How does a small helical protein grip a surface where oily and charged groups sit side by side? The target, a nucleotidyltransferase domain-containing protein from Bacteroidota, offers a largely helical site whose aromatic rings favor burial and whose charges need water or a polar partner. Every verdict on binding here comes from assessing a predicted structure, and nothing is measured.

Target sequence: MDLISQNISQIRALCDQYHVRYLFAFGSAVRNDLKAGSDVDFLVDFESSDPIIYSDNYFALKFNLQQLFDRPIDLLEMKALSNQFIKQRIDQTKVLVYGRGN

Starting binder sequence: MSKEEKEFIELAKLAFKKKPELATPKFLKEMFSVIQSIDTEGYSLEEKVNIVLESKFRMVKLDKKYEKILENQ

Predicted structure:
Amino acid sequence: MDLISQNISQIRALCDQYHVRYLFAFGSAVRNDLKAGSDVDFLVDFESSDPIIYSDNYFALKFNLQQLFDRPIDLLEMKALSNQFIKQRIDQTKVLVYGRGN
Amino acid sequence: MSKEEKEFIELAKLAFKKKPELATPKFLKEMFSVIQSIDTEGYSLEEKVNIVLESKFRMVKLDKKYEKILENQ
């Protein structure tokens, strides 16, 4: 996963800044079939926070990742992922990028 | 489509009445996902819509890629 690995330090800094608890990559970036200009797919779980701070952190993380990768980002939220079929597909292929153990 | 999502779409139509170009289907789905993630008992759906819109507008103002998009229009 060359794009993720090449930028891992910057991704982790963004996750610290915006209070991310877990960040996973999935889809094309994980399967090694990422084409030029393709979206990079992430699944995020943010630490609990004030609704305004939560909302600001979501959009700030997304825009900074778009700047970092110079391509569109799909940023899905674990708390809003309700479709069990889609959840299962993501869970089978996702790769941890940022997260504190325990 | 859930009842809450239908109510959200009606509120979004009103909120974007004067700026309909901002209400793309992709952005509406993104807004609703964020709203579901901040679902706290102390907030009405209209309040949550306003919170998410304000966050988006704050980020758009700071986002250099958005500045380039505006310059190209």

Each mutant is made from the working design, the best so far, and compared with it.

Does K26R hurt or help predicted binding? Neither. In the binder's second helix, Lys26 only grazes target Asp39. Arginine forms a salt bridge with it and a hydrogen bond to the backbone of target Ile73, but also approaches the target's positive Lys62. Attraction and repulsion may cancel, and the working design is unchanged.

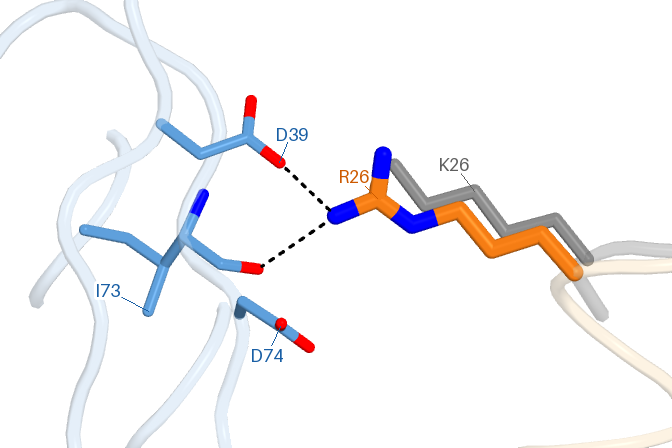
K26R is shown with target Asp39, Ile73 and Asp74, with the old side chain gray, the new one orange and target residues blue. The close-ups each come from a single predicted structure, whose polar contacts are dashed; only those that persist from model to model count as bonds in the text.

In what direction, if any, does E30Y move predicted binding? Sharply downward. Binder Glu30, in the second helix, lies against target Tyr58, Phe59 and Lys62, hydrogen bonding to the tyrosine and forming a salt bridge with the lysine. A bulky, neutral ring cannot supply that charge and may not fit, though the mutant yields no reliable pose to check.

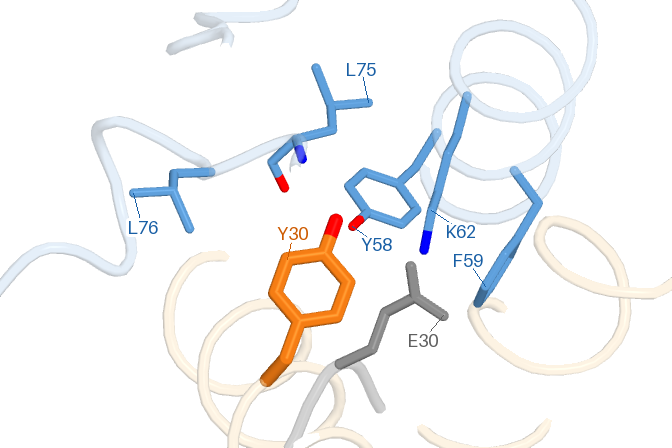
E30Y is laid onto the earlier pose beside target Tyr58, Phe59 and Lys62.

How does modelled binding shift, if at all, with V34A and S55N? It shifts far downward, and the binder cannot be placed with confidence. Binder Val34, in the second helix, covers target Ser55, Tyr58 and Phe59, while binder Ser55, in the third, hydrogen bonds to target Ser55 and Asp56. Alanine could leave a cavity and asparagine could crowd its neighbors, but their effects cannot be separated.

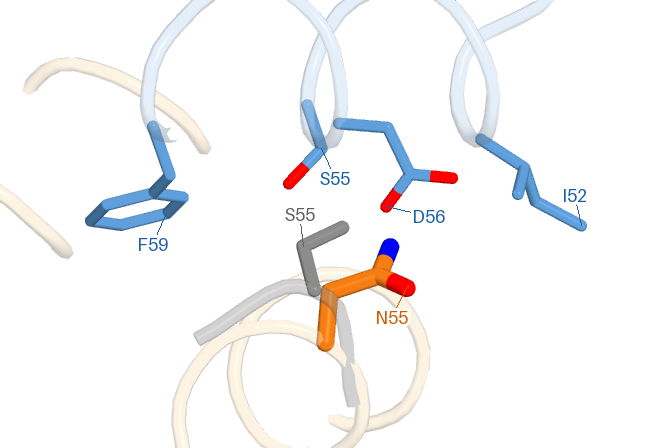
S55N is laid onto the earlier pose beside target Ile52, Ser55, Asp56 and Phe59.

Are V34S and I38E likely to hurt the interaction? Yes, the predicted loss is large, with no dependable pose. Binder Ile38, in the loop after the second helix, rests against target Pro51 and Tyr54, extending the nonpolar surface of binder Val34. A hydroxyl and a carboxylate are plausibly costly to bury here, although either substitution could be responsible.

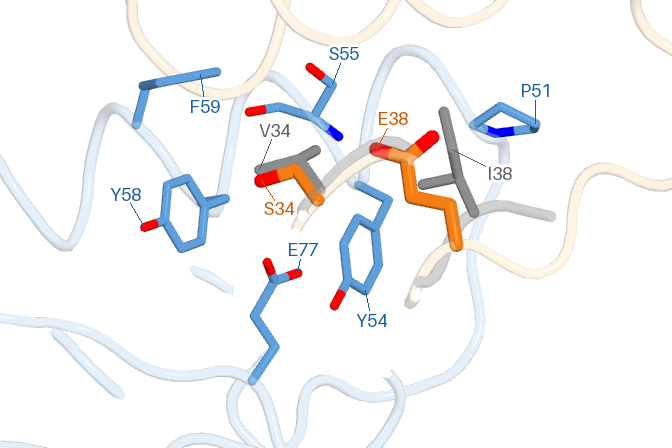
V34S and I38E are laid onto the earlier pose beside target Pro51, Tyr54, Tyr58 and Phe59.

For the mutant with S55A and L62K, what is the direction of any change? Upward: predicted binding improves, and this becomes the working design. In the binder's third helix, Ala55 gives up serine's hydrogen bonds but still nestles against target Ser55, Asp56 and Phe59. Position 62, in the same helix, has no lasting target contact as leucine or lysine. Alanine favors helices and is easier to bury than serine, while lysine suits an exposed surface, so either could contribute.

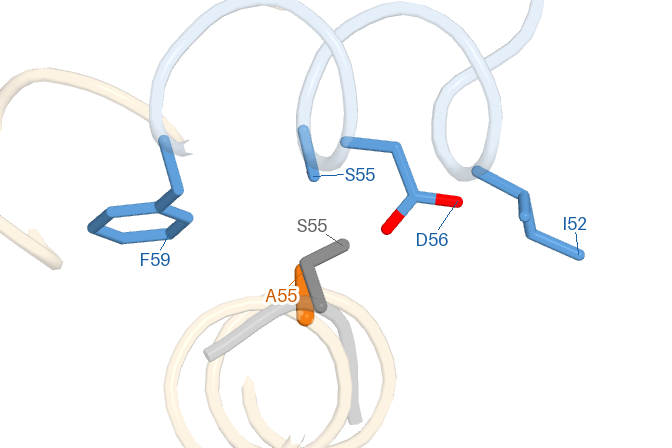
S55A is shown with target Ile52, Ser55, Asp56 and Phe59.

Do S37M and I51V hurt or help predicted binding? They hurt badly. Binder Ser37, in the second helix, touches target Tyr54, Glu77 and Lys79 and hydrogen bonds to the glutamate. Methionine reaches target Ala80 as well but loses that bond. In the third helix, binder Val51 keeps isoleucine's contacts with target Pro51 and Ile52 using one carbon fewer. The lost bond or a looser fit could explain the drop.

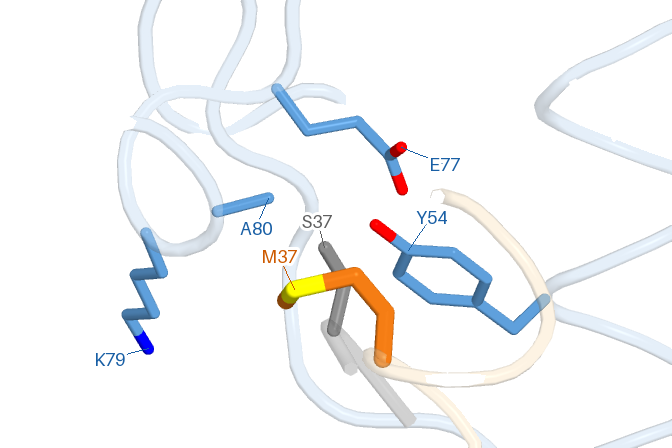
S37M is shown with target Tyr54, Glu77, Lys79 and Ala80.

In what direction, if any, does I51L move predicted binding? Downward. Binder Ile51 meets both target Pro51 and Ile52, whereas leucine meets only the proline, and binder Ser37 loses touch with target Lys79. The two side chains are equally large and similarly oily, which suggests that the position of the branch matters.

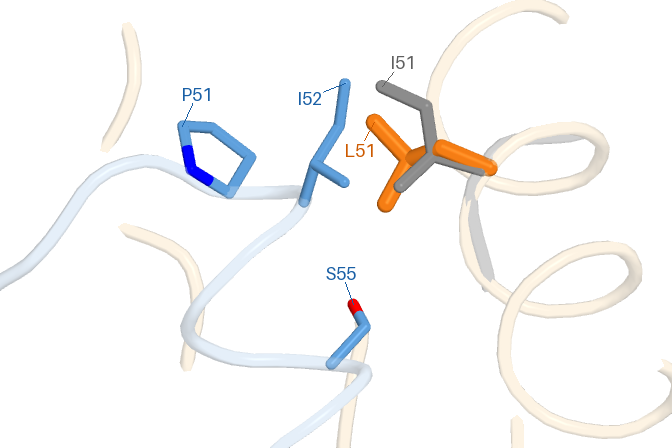
I51L is shown with target Pro51, Ile52 and Ser55.

How does modelled binding shift, if at all, with F27L? It hardly shifts. Binder Phe27, in the second helix, leans on target Phe59, and leucine makes no persistent contact, while binder Glu30 settles closer against target Lys62. The contact between the rings appears dispensable in this mutant, but with no gain the working design keeps phenylalanine.

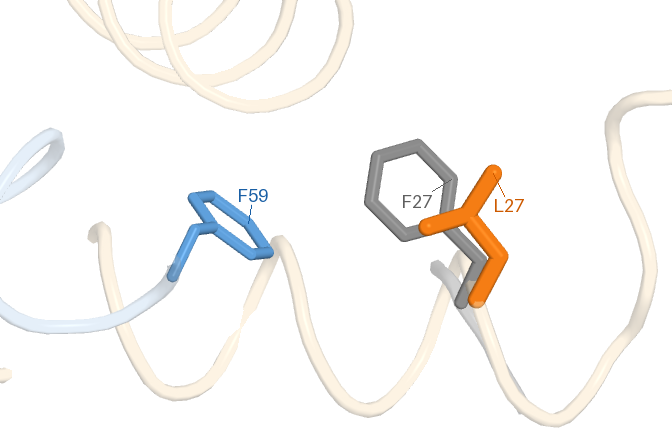
F27L is shown with target Phe59.

Is F57Y likely to hurt the interaction? No, it is predicted to help, and it joins S55A and L62K in the working design. Neither ring at this position in the binder's third helix has a stable contact with the target, and binder Ser37 merely loses its contact with target Lys79. The contacts do not explain the gain. The added hydroxyl might suit the binder's own fold or surface.

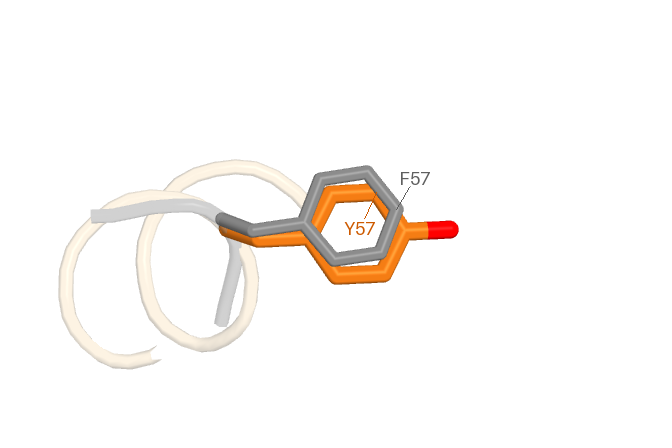
F57Y is shown, with no target residue close enough to be drawn.

For the I38L mutant, what is the direction of any change? There is essentially none in predicted binding. Leucine in the binder's loop covers target Pro51 and Tyr54 as isoleucine does, and binder Tyr43 gains a hydrogen bond to target Asp50. This spot seems to accept either nonpolar shape, and the working design retains Ile38.

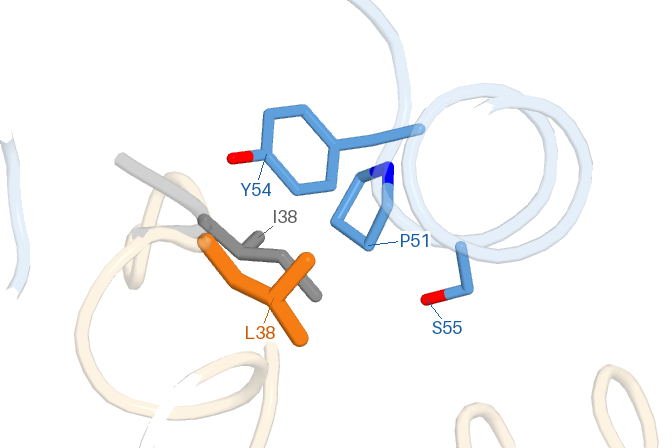
I38L is shown with target Pro51, Tyr54 and Ser55.

Does K26R hurt or help predicted binding in the current working design? Neither. This time neither lysine nor arginine at binder position 26 holds a contact with the target. The earlier salt bridge to target Asp39 does not recur, as might be expected of a flexible side chain at the rim, and lysine stays.

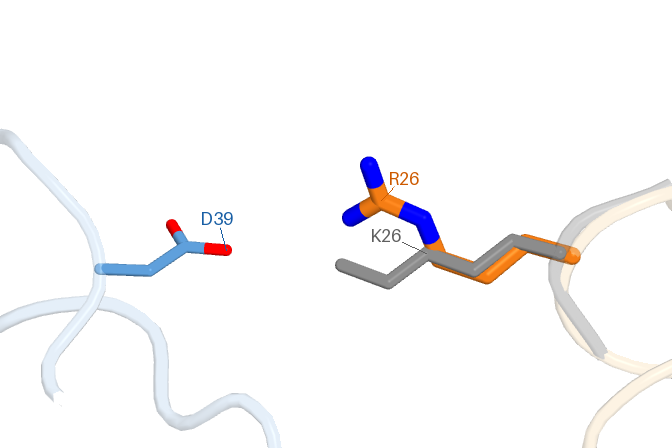
K26R is shown with target Asp39.

In what direction, if any, does I51L move predicted binding now that the binder carries Tyr57? Steeply downward. Leucine here keeps the contacts with target Pro51 and Ile52, but binder Ile38 parts from target Tyr54. Losing Ile52 therefore cannot explain both leucine results. More likely, isoleucine's shape helps seat this whole corner of the interface.

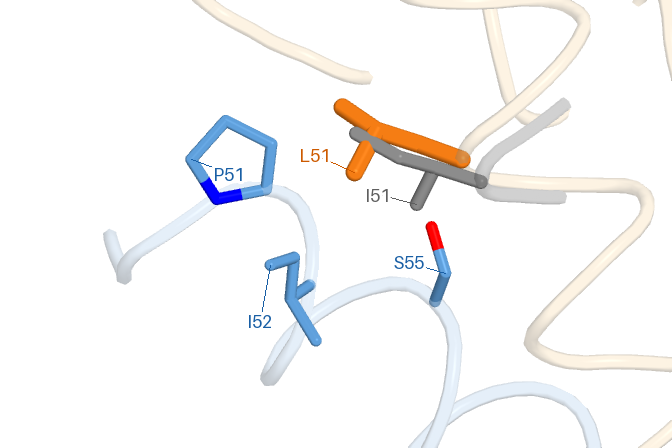
I51L is shown with target Pro51, Ile52 and Ser55.

How does modelled binding shift, if at all, with S33V? It shifts far downward. Binder Ser33, in the second helix, hydrogen bonds to Glu77 on a target strand. Valine has no hydroxyl and only brushes target Tyr58, Glu77 and Ala80. The backbone bond from binder Val34 to target Glu77 also disappears, as does the hold of binder Glu30 on target Tyr58. A small polar side chain here seems to support the surrounding network.

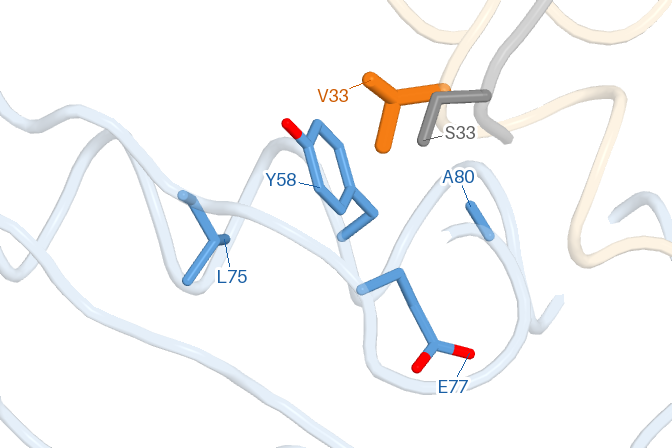
S33V is shown with target Tyr58, Leu75, Glu77 and Ala80.

Are E30D and Y43F likely to hurt the interaction? Yes, predicted binding falls a long way. Binder Asp30 preserves the salt bridge with target Lys62 but, being shorter than glutamate, loses the hydrogen bond to target Tyr58 and the packing against Tyr58 and Phe59. In the binder's loop, Phe43 touches target Pro51 just as tyrosine does. The contacts point toward glutamate's reach, though the missing hydroxyl at position 43 may also matter.

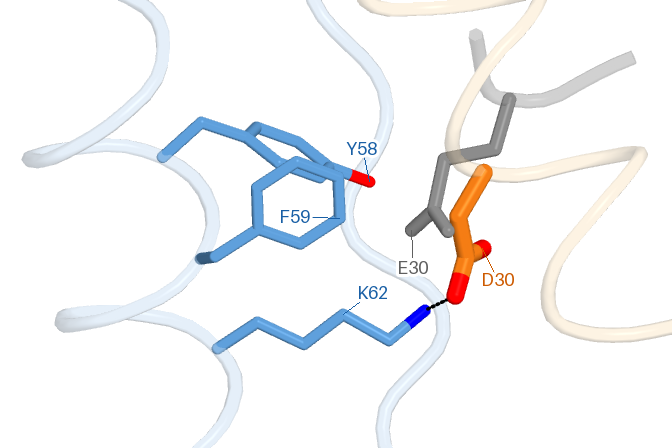
E30D is shown with target Tyr58, Phe59 and Lys62.

For the mutant with T40M and K56L, what is the direction of any change? Downward: predicted binding deteriorates greatly. Binder loop position 40 touches target Pro51 as either threonine or methionine. In the third helix, binder Lys56 lies along target Phe59, whereas leucine meets target Phe63 instead. Binder Glu30 loses target Phe59 and binder Asp63 loses target Phe63. New polar contacts with target Asp39 and Gln67 apparently cannot offset the disturbed packing, whichever substitution causes it.

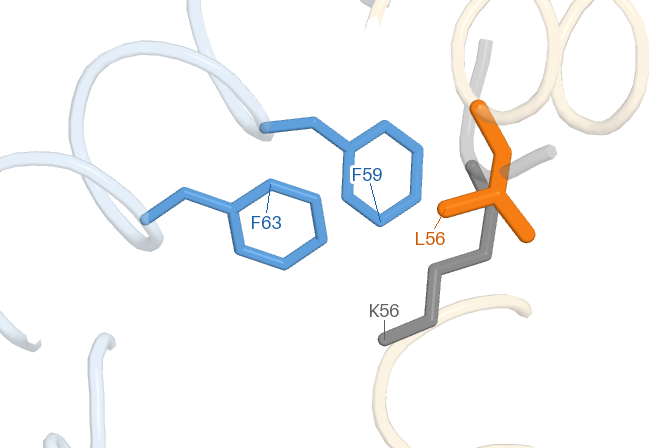
K56L is shown with target Phe59 and Phe63.

Does F27I hurt or help predicted binding? It hurts severely. Isoleucine at binder position 27 loses the contact with target Phe59, but so does leucine, which costs little in an earlier working design. Here binder Ile38 also parts from target Tyr54. Isoleucine branches next to the backbone and may distort the second helix or its packing, an explanation the contacts cannot confirm.

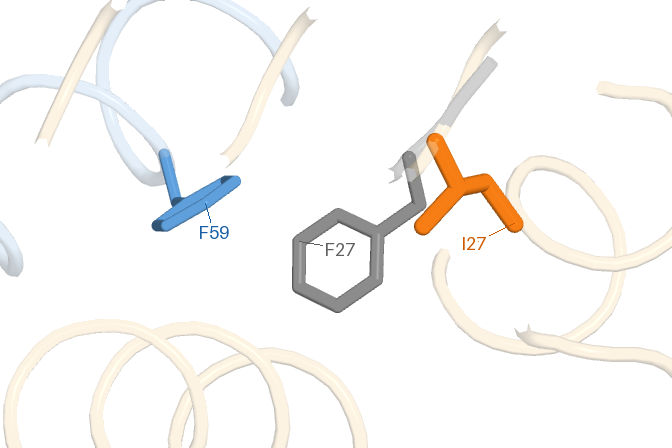
F27I is shown with target Phe59.

In what direction, if any, do V34E and R58N move predicted binding? Far downward, leaving no trustworthy pose. Binder Val34 now sits against target Tyr54 and Tyr58 with its backbone bonded to target Glu77, so glutamate would put a charge among rings and near another acid. In the third helix, binder Arg58 forms a salt bridge with target Asp56 that neutral asparagine cannot make. Either substitution could be damaging.

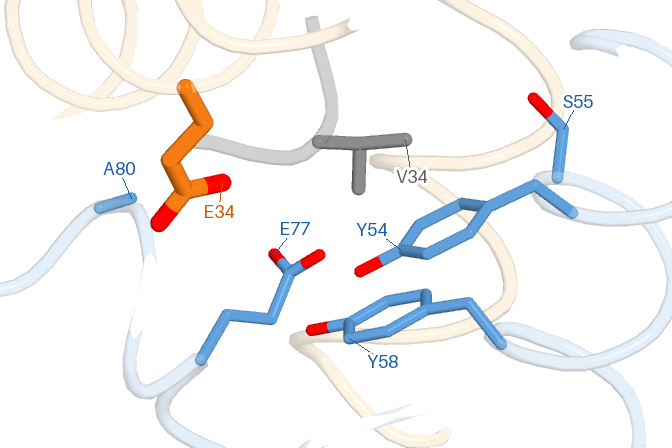
V34E is laid onto the earlier pose beside target Tyr54, Tyr58 and Glu77.

How does modelled binding shift, if at all, with E30V and K56R? It shifts strongly downward. Binder Val30 still touches target Tyr58 and Phe59 but forfeits the hydrogen bond to Tyr58 and the salt bridge with target Lys62. Binder Arg56 lies against target Phe59 as lysine does. Taken with the aspartate mutant, this suggests that position 30 needs both charge and length, although each of these mutants carries a second substitution.

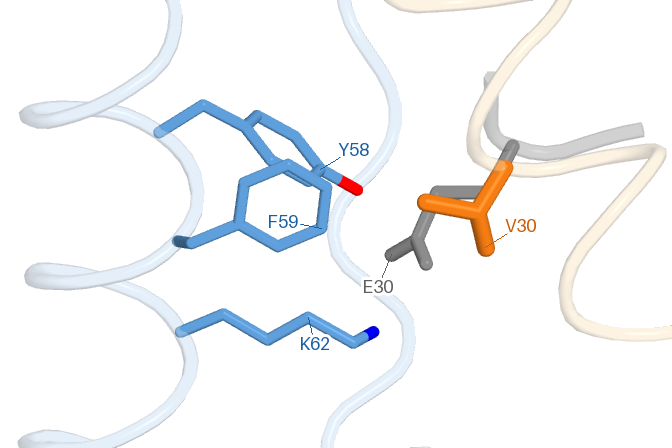
E30V is shown with target Tyr58, Phe59 and Lys62.

Are A55S and M59R likely to hurt the interaction? Yes, the predicted loss is large. Binder Ser55 regains hydrogen bonds to target Ser55 and Asp56. Further along the third helix, binder Arg59 meets the same target residues as methionine, namely Phe59, Ala60 and Phe63, but brings a charge into this nonpolar patch. That is a plausible cost, yet the return to serine may also undo an earlier gain.

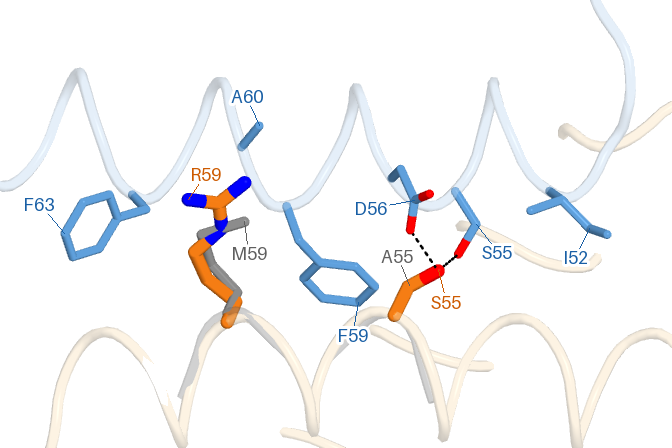
A55S and M59R are shown with target Ser55, Asp56, Phe59, Ala60 and Phe63.

The best design overall carries S55A, F57Y and L62K. Its modelled interface is confident, and it is predicted to bind far better than the starting binder.

Final binder sequence: MSKEEKEFIELAKLAFKKKPELATPKFLKEMFSVIQSIDTEGYSLEEKVNIVLEAKYRMVKKDKKYEKILENQ

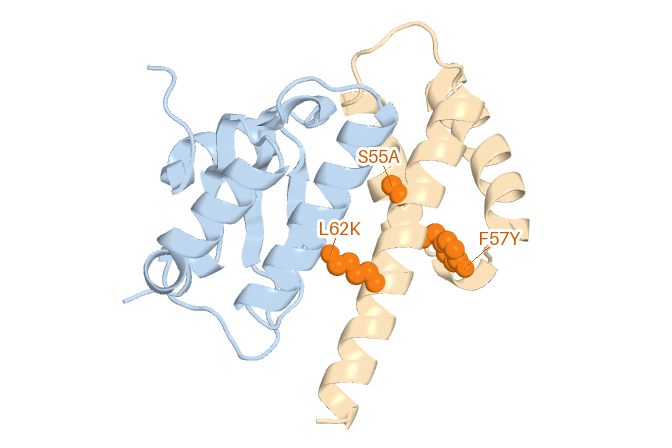
The final complex shows the target in pale blue, the binder in pale orange and the side chains that differ from the start as orange spheres.

What does this target want from a binder? The predictions favor closely fitted nonpolar side chains over its proline and aromatic rings: isoleucine at binder position 51 against target Pro51 and Ile52, valine at 34 against target Tyr54 and Tyr58, isoleucine or leucine at 38, and methionine at 59 against target Phe59 and Phe63. Phenylalanine or leucine serves at binder position 27. On the polar side, they favor binder Glu30 reaching target Tyr58 and Lys62, binder Ser33 and Ser37 bonding to target Glu77, and binder Arg58 paired with target Asp56. They also favor binder Ala55 together with Lys62, and Tyr57 away from the interface.

The predictions argue against leucine at binder position 51, isoleucine at 27, valine at 33 and tyrosine at 30. Less certainly, because the evidence comes from paired substitutions, they discourage shortening Glu30, enlarging Ser37 or placing charges at 34, 38 and 59. Extra contacts at the rim, such as those of arginine at binder position 26, bring no predicted gain.